# Designing a minibinder for the edge of an ASCH domain

An exposed beta strand poses a mixed chemical problem. Its backbone offers hydrogen bonds to a partner that lines up precisely, while the side chains around it each have their own preferences. On this target, an ASCH domain-containing protein from candidate-phyla bacteria, those neighbours include greasy leucines, aromatic rings and both positive and negative charges.

Target sequence: MIHELKLQPAPFNAITAGTKGIECRLYDEKRQQIQLGDTLIFKRNPELEQTISAEVIGLLRYPTFSALFADFSPQMFGGESVEALEKLIYSFYSKEDEAKFGVLGIRIRLVD

Starting minibinder, 89 residues: GVLLLIKPNKNKILAIVKMKDENGRPVTYKIEGEYDEKTDSFSFTVKAFDKNGKEISKPFEEKVPKSKLKNFEAIEKSLYELIEKLKKQ

Folding the sequences together gives this model.
């Protein structure tokens, strides 16, 4: 199955460079449809003209973003530190939604 | 292979690993680990299933010290090592 995801330039560029190997989201109803072996198409905001195709090679279910970030180097998420990652991610997601849905880390491999 | 990892809390590790055997046939490994405070280790059970969900080998059980499971890379390595041991039993 194919899933389209929008990314800001920095995380998009980090995937292209091969340093970001995990995208993270709430494990909401839409993300619950992602399965191992599915294709992700990342579109670069705001023009949505540049794309990267990746295979889902891992699905990592955690209760919180902090728990997920603790198990990897920050660079795997495209960040400089766990602290910076947490500040950024909680600017997008509430603690209430995190508790309701949990967190999904999507481990990817670029498709050539 | 591809890996589903679920860590519902610090005391549990649940994983499903989808691979292919030496003949290209799909095999699903289901791995369950529970923390044992007495030994400071996770007790793992590994089971293998064919494409139809039929269990195709004797379950393998082993304890892994918590110190070997510090991060995802270490956990992933341990999970694949457990799968190899199941294959060789």
């Amino acid at each position: 199955m194919i899933h389209e995801l929008k990314l800001q330039p920095a995380p998009f560029n980090a995937i292209t460079a091969g340093t970001k190997g995990i995208e993270c989201r709430l494990y909401d109803e839409k993300r619950q449809q992602i399965q191992l072996g599915d294709t992700l198409i990342f579109k670069r905001n705001p023009e949505l003209e540049q794309t990267i195709s990746a295979e889902v090679i891992g699905l990592l279910r955690y209760p919180t973003f902090s728990a997920l970030f603790a198990d990897f180097s920050p660079q795997m998420f495209g960040g400089e530190s766990v602290e910076a990652l947490e500040k950024l991610i909680y600017s997008f997601y509430s603690k209430e939604d995190e508790a309701k849905f949990g967190v999904l880390g999507i481990r990817i491999r670029l498709v050539d | 292979g591809v890996l589903l990892l679920i860590k519902p809390n610090k005391n549990k590790i649940l994983a499903i690993v989808k691979m292919k055997d030496e003949n290209g046939r799909p095999v699903t490994y289901k791995i369950e680990g529970e923390y044992d405070e007495k030994t400071d280790s996770f007790s793992f059970t590994v089971k293998a299933f064919d494409k139809n969900g039929k269990e195709i080998s004797k379950p393998f059980e082993e304890k892994v010290p918590k110190s070997k499971l510090k991060n995802f890379e270490a956990i992933e390595k341990s999970l694949y090592e457990l799968i190899e041991k199941l294959k060789k039993q």

All structures and binding effects here come from computation, not measurement.

The binder's first strand pairs with the backbone of target Leu59 and Arg61, and its first helix meets the target around Asp71 and Arg107. Every replacement is in the binder, and each variant is built from and compared with the current lead, initially the starting design.

## Tryptophan in place of Leu5

Leu5 makes backbone hydrogen bonds with target Leu59 and Arg61 and rests against target Leu60. The predicted call on tryptophan here: worse. No reliable bound arrangement emerges, so contacts cannot explain the loss, though the large ring may simply not fit.

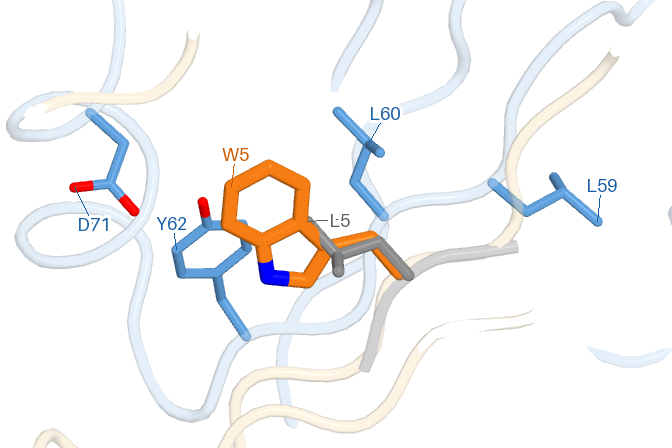
Tryptophan in place of Leu5, with the old side chain gray, the new one orange, and target Leu59, Leu60, Tyr62 and Asp71 blue. Each close-up shows one of several predicted models, with close polar atoms joined by dashes; the description keeps to bonds found in a majority of the models.

## Threonine in place of Asn71

Asn71, in a loop, leans on target Asp71. The computed verdict on threonine is essentially unchanged binding. The binder settles in a different pose, where Thr71 just grazes target Gln35, making the local effect hard to read. Asparagine stays.

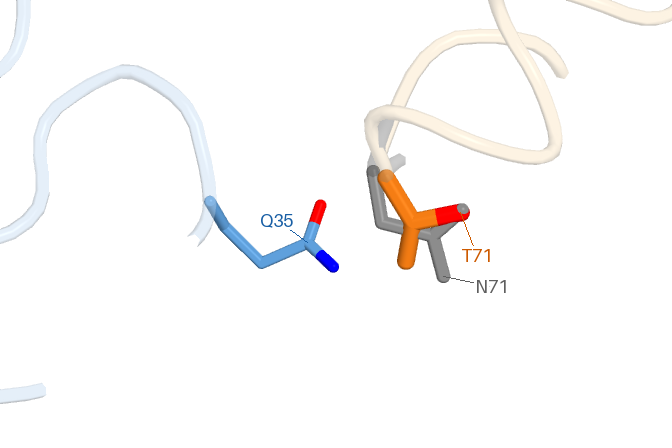
Threonine in place of Asn71 near target Gln35, with the old binder laid onto the new pose.

## Glutamate in place of Leu4

Leu4, on the first strand, lies against target Leu59. The glutamate variant gains a great deal of predicted affinity and becomes the current lead. Glu4 only brushes target Leu36, Leu59 and Arg61. A negative charge near that arginine is plausibly helpful, but such light contacts do not explain the size of the gain.

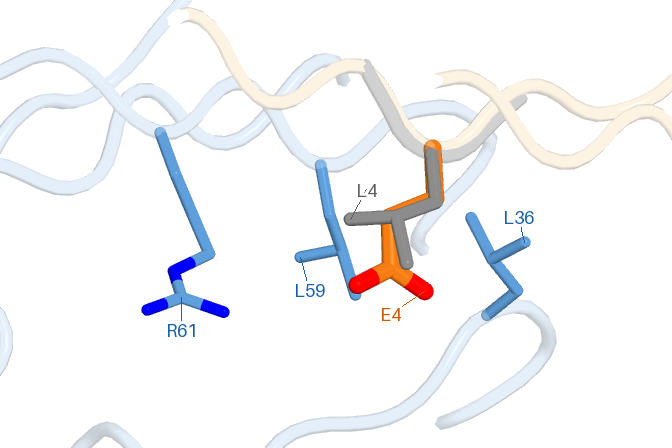
Glutamate in place of Leu4, beside target Leu36, Leu59 and Arg61.

## Serine in place of Val2, leucine in place of Lys18

Val2, on the first strand, touches target Leu36 and Ile57, while Lys18, on the second, has no lasting target contact. With both replacements, the modelled association seems to improve, and both are carried forward.

Ser2 keeps only the Leu36 contact, and Leu18 joins it there. Elsewhere, Glu4 forms a salt bridge with target Arg61, and Leu5 reaches target Tyr62. Extra nonpolar cover for Leu36 may help, but neither replacement can be credited alone.

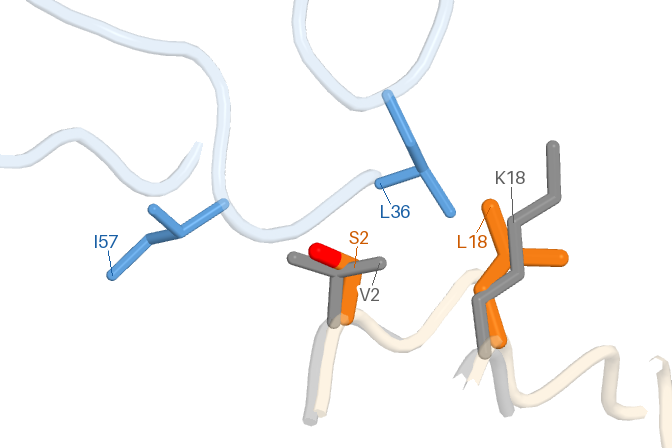
Serine in place of Val2 and leucine in place of Lys18, with target Leu36 and Ile57.

## Isoleucine in place of Leu5

Leu5 now nestles against target Leu60 and Tyr62. Set against the current lead, the isoleucine variant's predicted affinity comes out far behind. The backbone hydrogen bonds survive, but both side-chain contacts go, as do the Glu4 salt bridge and Asn71's contact with target Asp71. Isoleucine branches closer to the backbone than leucine, which probably spoils the fit.

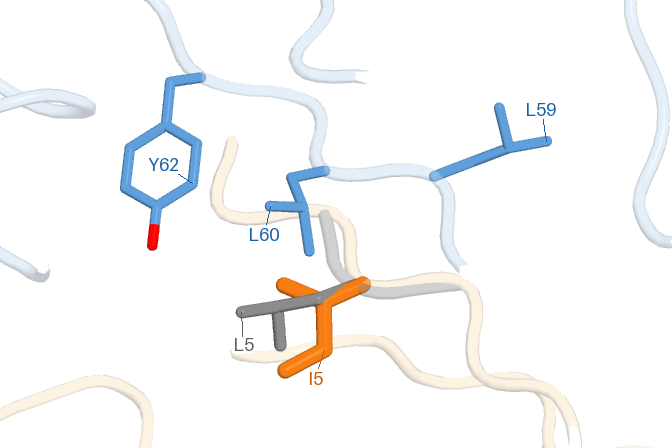
Isoleucine in place of Leu5, with target Leu59, Leu60 and Tyr62.

## Glutamine in place of Glu4

Glu4 touches target Leu59 and pairs with target Arg61. Judged against the current lead, glutamine confers diminished predicted binding. It keeps the Leu59 contact but loses the salt bridge. Since glutamine is about the same size and neutral, the charge appears to matter.

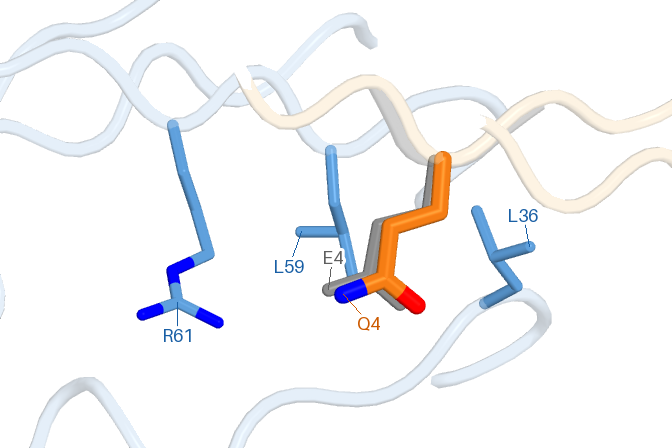
Glutamine in place of Glu4, with target Leu36, Leu59 and Arg61.

## Alanine in place of Ser2, isoleucine in place of Leu5

Ser2 contacts target Leu36, and Leu5 sits against target Leu60 and Tyr62. The computed call on this pair: far worse. Ala2 still meets Leu36, while Ile5 retains only its backbone bonds, and the Glu4 bridge and Asn71 contact disappear again. Isoleucine alone behaves much the same, so it is the likely cause.

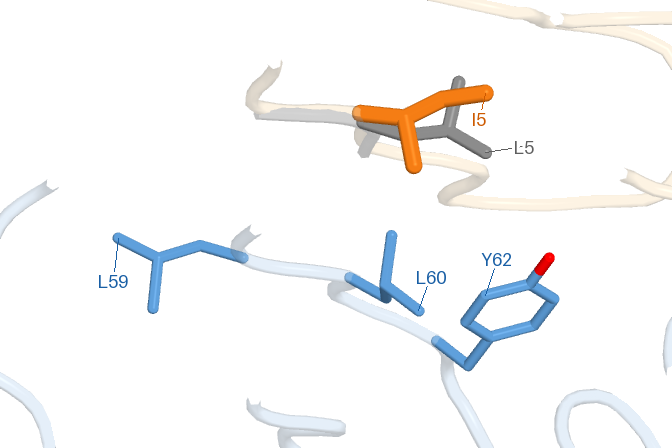
Isoleucine in place of Leu5, beside target Leu59, Leu60 and Tyr62.

## Leucine in place of Lys70

Loop residue Lys70 skims target Asp71. The verdict on leucine is about the same predicted binding, so the lead stands. Leu70 is equally peripheral. The Glu4 bridge and Leu5's contact with target Tyr62 drop out at no clear cost, suggesting that neither is indispensable.

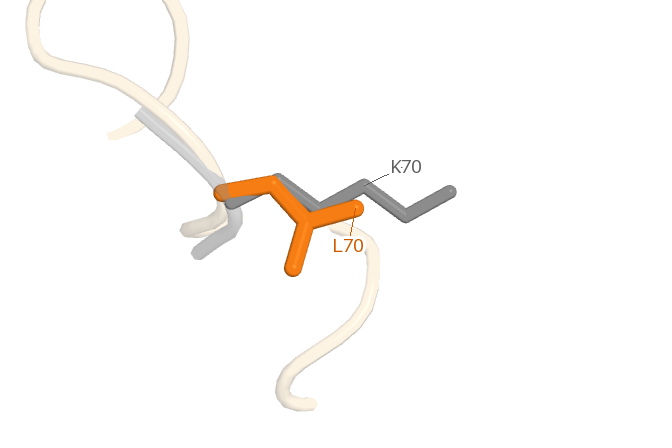
Leucine in place of Lys70, with no target residue close enough to draw.

## Glutamine in place of Leu5

Leu5 presents a nonpolar surface to target Leu60 and Tyr62. The glutamine variant suffers a large loss of predicted affinity. Gln5 keeps the backbone pairing and even hydrogen-bonds to Tyr62, but the packing is gone, along with the Glu4 bridge and Asn71 contact. A polar bond apparently cannot make up for leucine's hydrophobic fit.

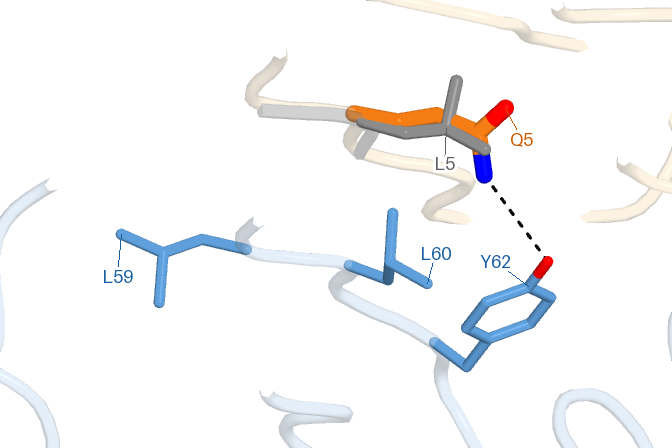
Glutamine in place of Leu5, with target Leu59, Leu60 and Tyr62.

## Tyrosine in place of Ile6

Ile6, on the first strand, lies along target Arg61. With tyrosine, the modelled association seems to hold. Tyr6 also rests on Arg61, suggesting room for either shape. Glu4 trades its bridge for contact with target Leu36, and Leu5 leaves target Tyr62. The lead keeps isoleucine.

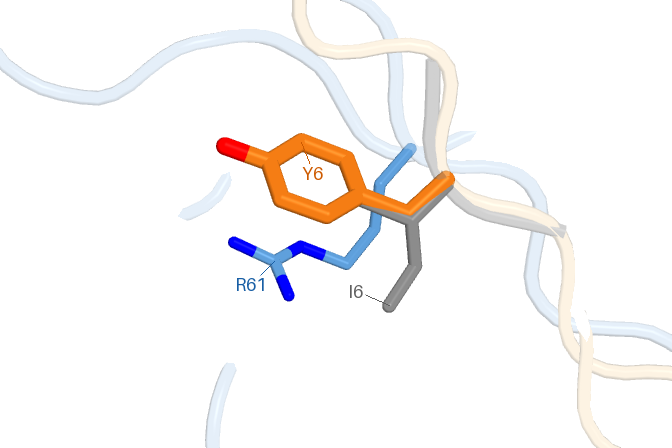
Tyrosine in place of Ile6, beside target Arg61.

## Isoleucine in place of Phe72

The binder's Phe72, in the first helix, sits among target Leu60, Asp71, Phe72 and Arg107, with a backbone hydrogen bond to Asp71. The isoleucine variant's computed affinity comes out far behind the current lead's. Ile72 reaches only the target's Phe72, and binder Glu4, Leu5 and Asn71 also lose contacts. The broad ring probably spans a patch that isoleucine cannot cover.

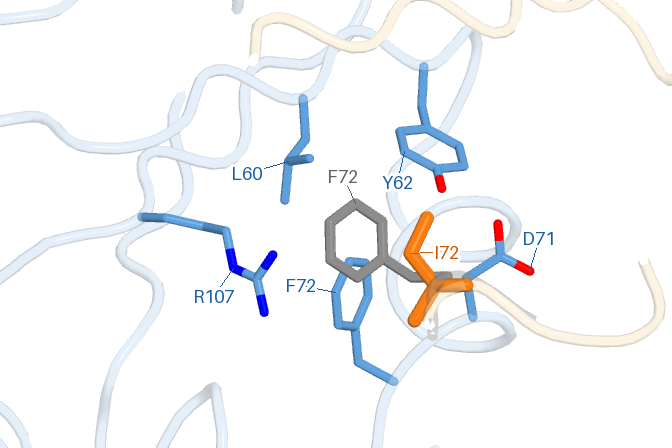
Isoleucine in place of binder Phe72, with target Leu60, Tyr62, Asp71, Phe72 and Arg107.

## Aspartate in place of Glu4

Glu4 rests on target Leu59 while bridging to target Arg61. Compared with the current lead, aspartate confers greatly diminished predicted binding. Asp4 has no bridge and merely grazes target Leu36 and Leu59, while Leu5 and Asn71 lose contacts too. Aspartate is one carbon shorter than glutamate, so reach seems to matter as well as charge.

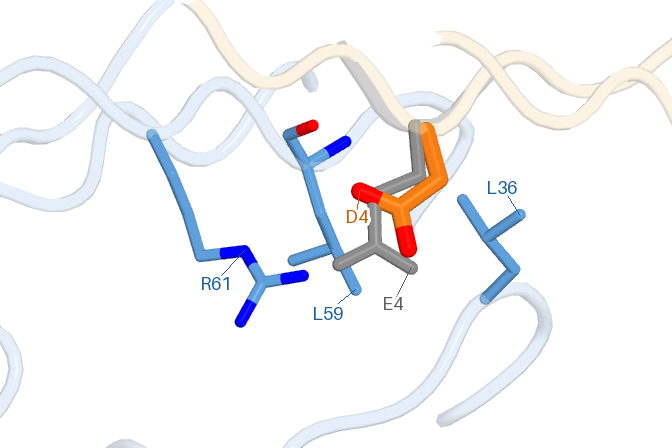
Aspartate in place of Glu4, with target Leu36, Leu59 and Arg61.

## Glutamate in place of Lys51

Lys51 occupies a loop with no persistent target contact. The predicted call on reversing its charge: no real difference. Glu51 also stays clear of the target, which probably explains the tolerance, although the Glu4 bridge and Leu5's contact with target Tyr62 lapse. Lysine stays.

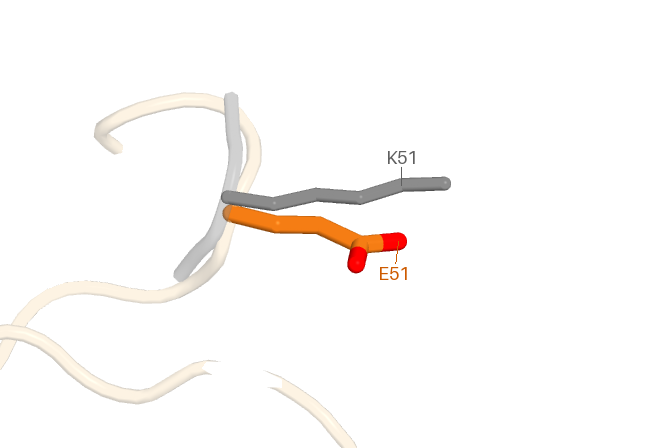
Glutamate in place of Lys51, with no target residue near enough to draw.

## Leucine in place of Ser2

Ser2 touches only target Leu36. The verdict on leucine is improved predicted binding, and this variant becomes the current lead. Leu2 covers both target Leu36 and Ile57, though Leu5 loses touch with target Tyr62. Burying more of this greasy patch is the likely benefit.

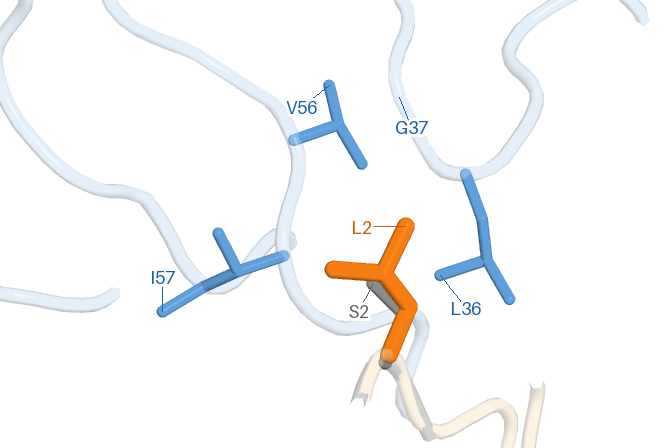
Leucine in place of Ser2, with target Leu36, Gly37, Val56 and Ile57.

## Threonine in place of Ile75

Ile75, in the first helix, makes glancing contact with target Asp71. The threonine variant roughly keeps its predicted affinity. Thr75 has no stable target contact, implying that the original one contributes little. The lead is unchanged.

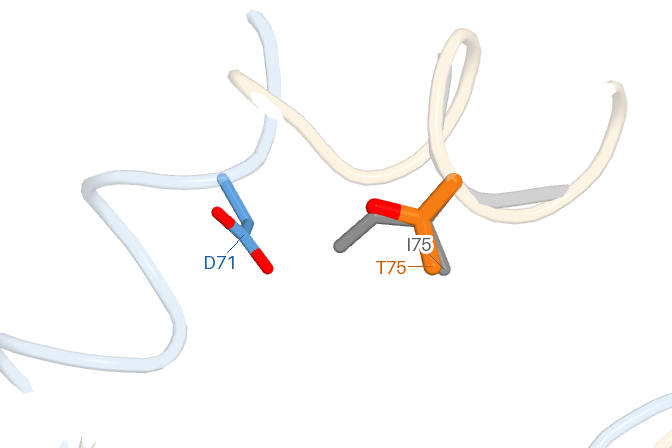
Threonine in place of Ile75, near target Asp71.

## Glycine in place of Glu4, isoleucine in place of Leu5

In the current lead, Glu4 lies against target Leu59 and Leu5 against target Leu60. With both replacements, the modelled association seems to deteriorate sharply. Gly4 scarcely reaches target Leu36 and Leu59. Ile5 keeps its backbone bonds and the Leu60 contact, but Asn71 leaves target Asp71 and binder Phe72 leaves target Arg107. Glycine removes the charge and may loosen the strand, while isoleucine is costly in an earlier variant, so both could contribute.

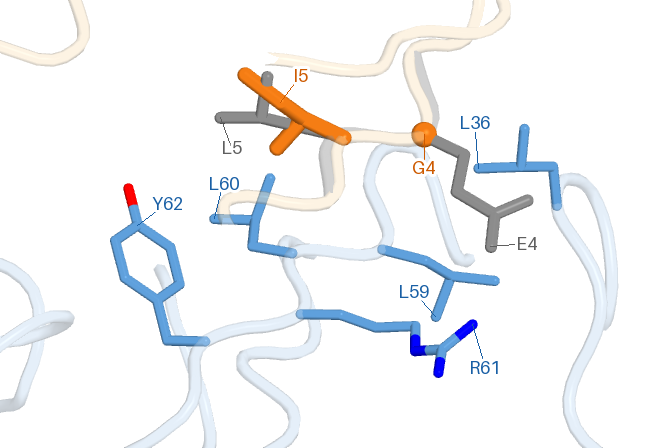
Glycine in place of Glu4 and isoleucine in place of Leu5, with target Leu36, Leu59, Leu60, Arg61 and Tyr62.

## Serine in place of Leu2, phenylalanine in place of Leu3

Leu2 covers target Leu36 and Ile57, and its strand neighbour Leu3 makes backbone hydrogen bonds with target Ile57 and Leu59. Set against the current lead, this variant's predicted affinity comes out far behind. Both positions keep their partners, so the contacts do not explain the drop. Serine reverses an earlier gain, and phenylalanine's share cannot be separated from that.

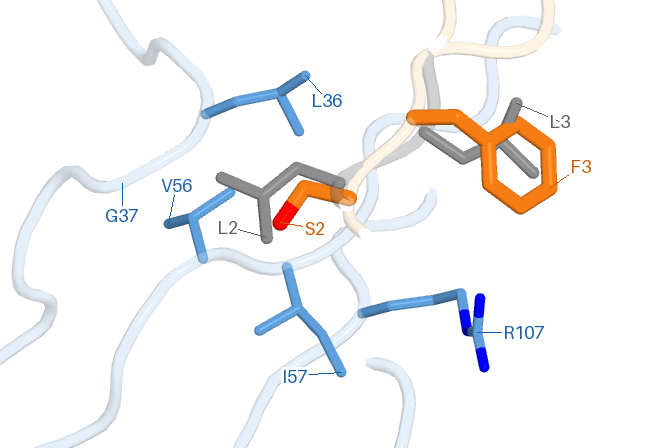
Serine in place of Leu2 and phenylalanine in place of Leu3, with target Leu36, Gly37, Val56, Ile57 and Arg107.

## The final design

The best design overall is the variant that introduces Leu2. Relative to the start, it carries leucine in place of Val2, glutamate in place of Leu4 and leucine in place of Lys18. Its predicted binding is far better, and its interface is modelled with confidence.

Final sequence: GLLELIKPNKNKILAIVLMKDENGRPVTYKIEGEYDEKTDSFSFTVKAFDKNGKEISKPFEEKVPKSKLKNFEAIEKSLYELIEKLKKQ

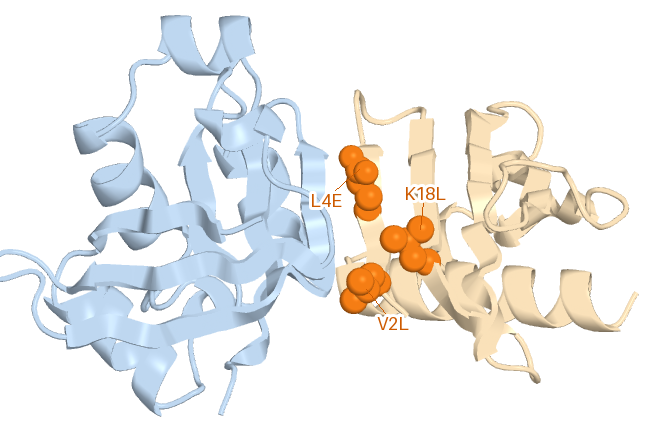
The final complex, with the target pale blue, the binder pale orange and side chains that differ from the start as orange spheres.

## What this target wants from a binder

The predictions favor a strand that pairs, through the backbone of binder residues 3, 5 and 7, with target Ile57, Leu59 and Arg61. Around it they favor closely fitted hydrophobic groups: leucine at position 5 against target Leu60, phenylalanine at 72 across the neighbouring patch, and leucine at 2 over target Leu36 and Ile57. Binder Leu18 also covers Leu36, while Lys7 and Glu76 form salt bridges with target Asp71 and Arg107 respectively, though no variant isolates those contributions.

At position 4, the predictions favor glutamate, apparently for its charge and length together, even though its bridge to target Arg61 comes and goes and is not a steady feature of the final model. Position 6 accepts isoleucine or tyrosine, and the replacements tried at 51, 70, 71 and 75 make little predicted difference.

The choices to avoid, by these predictions, are a shorter or uncharged side chain at position 4, a bulky, polar or beta-branched one at 5, and isoleucine in place of the ring at 72.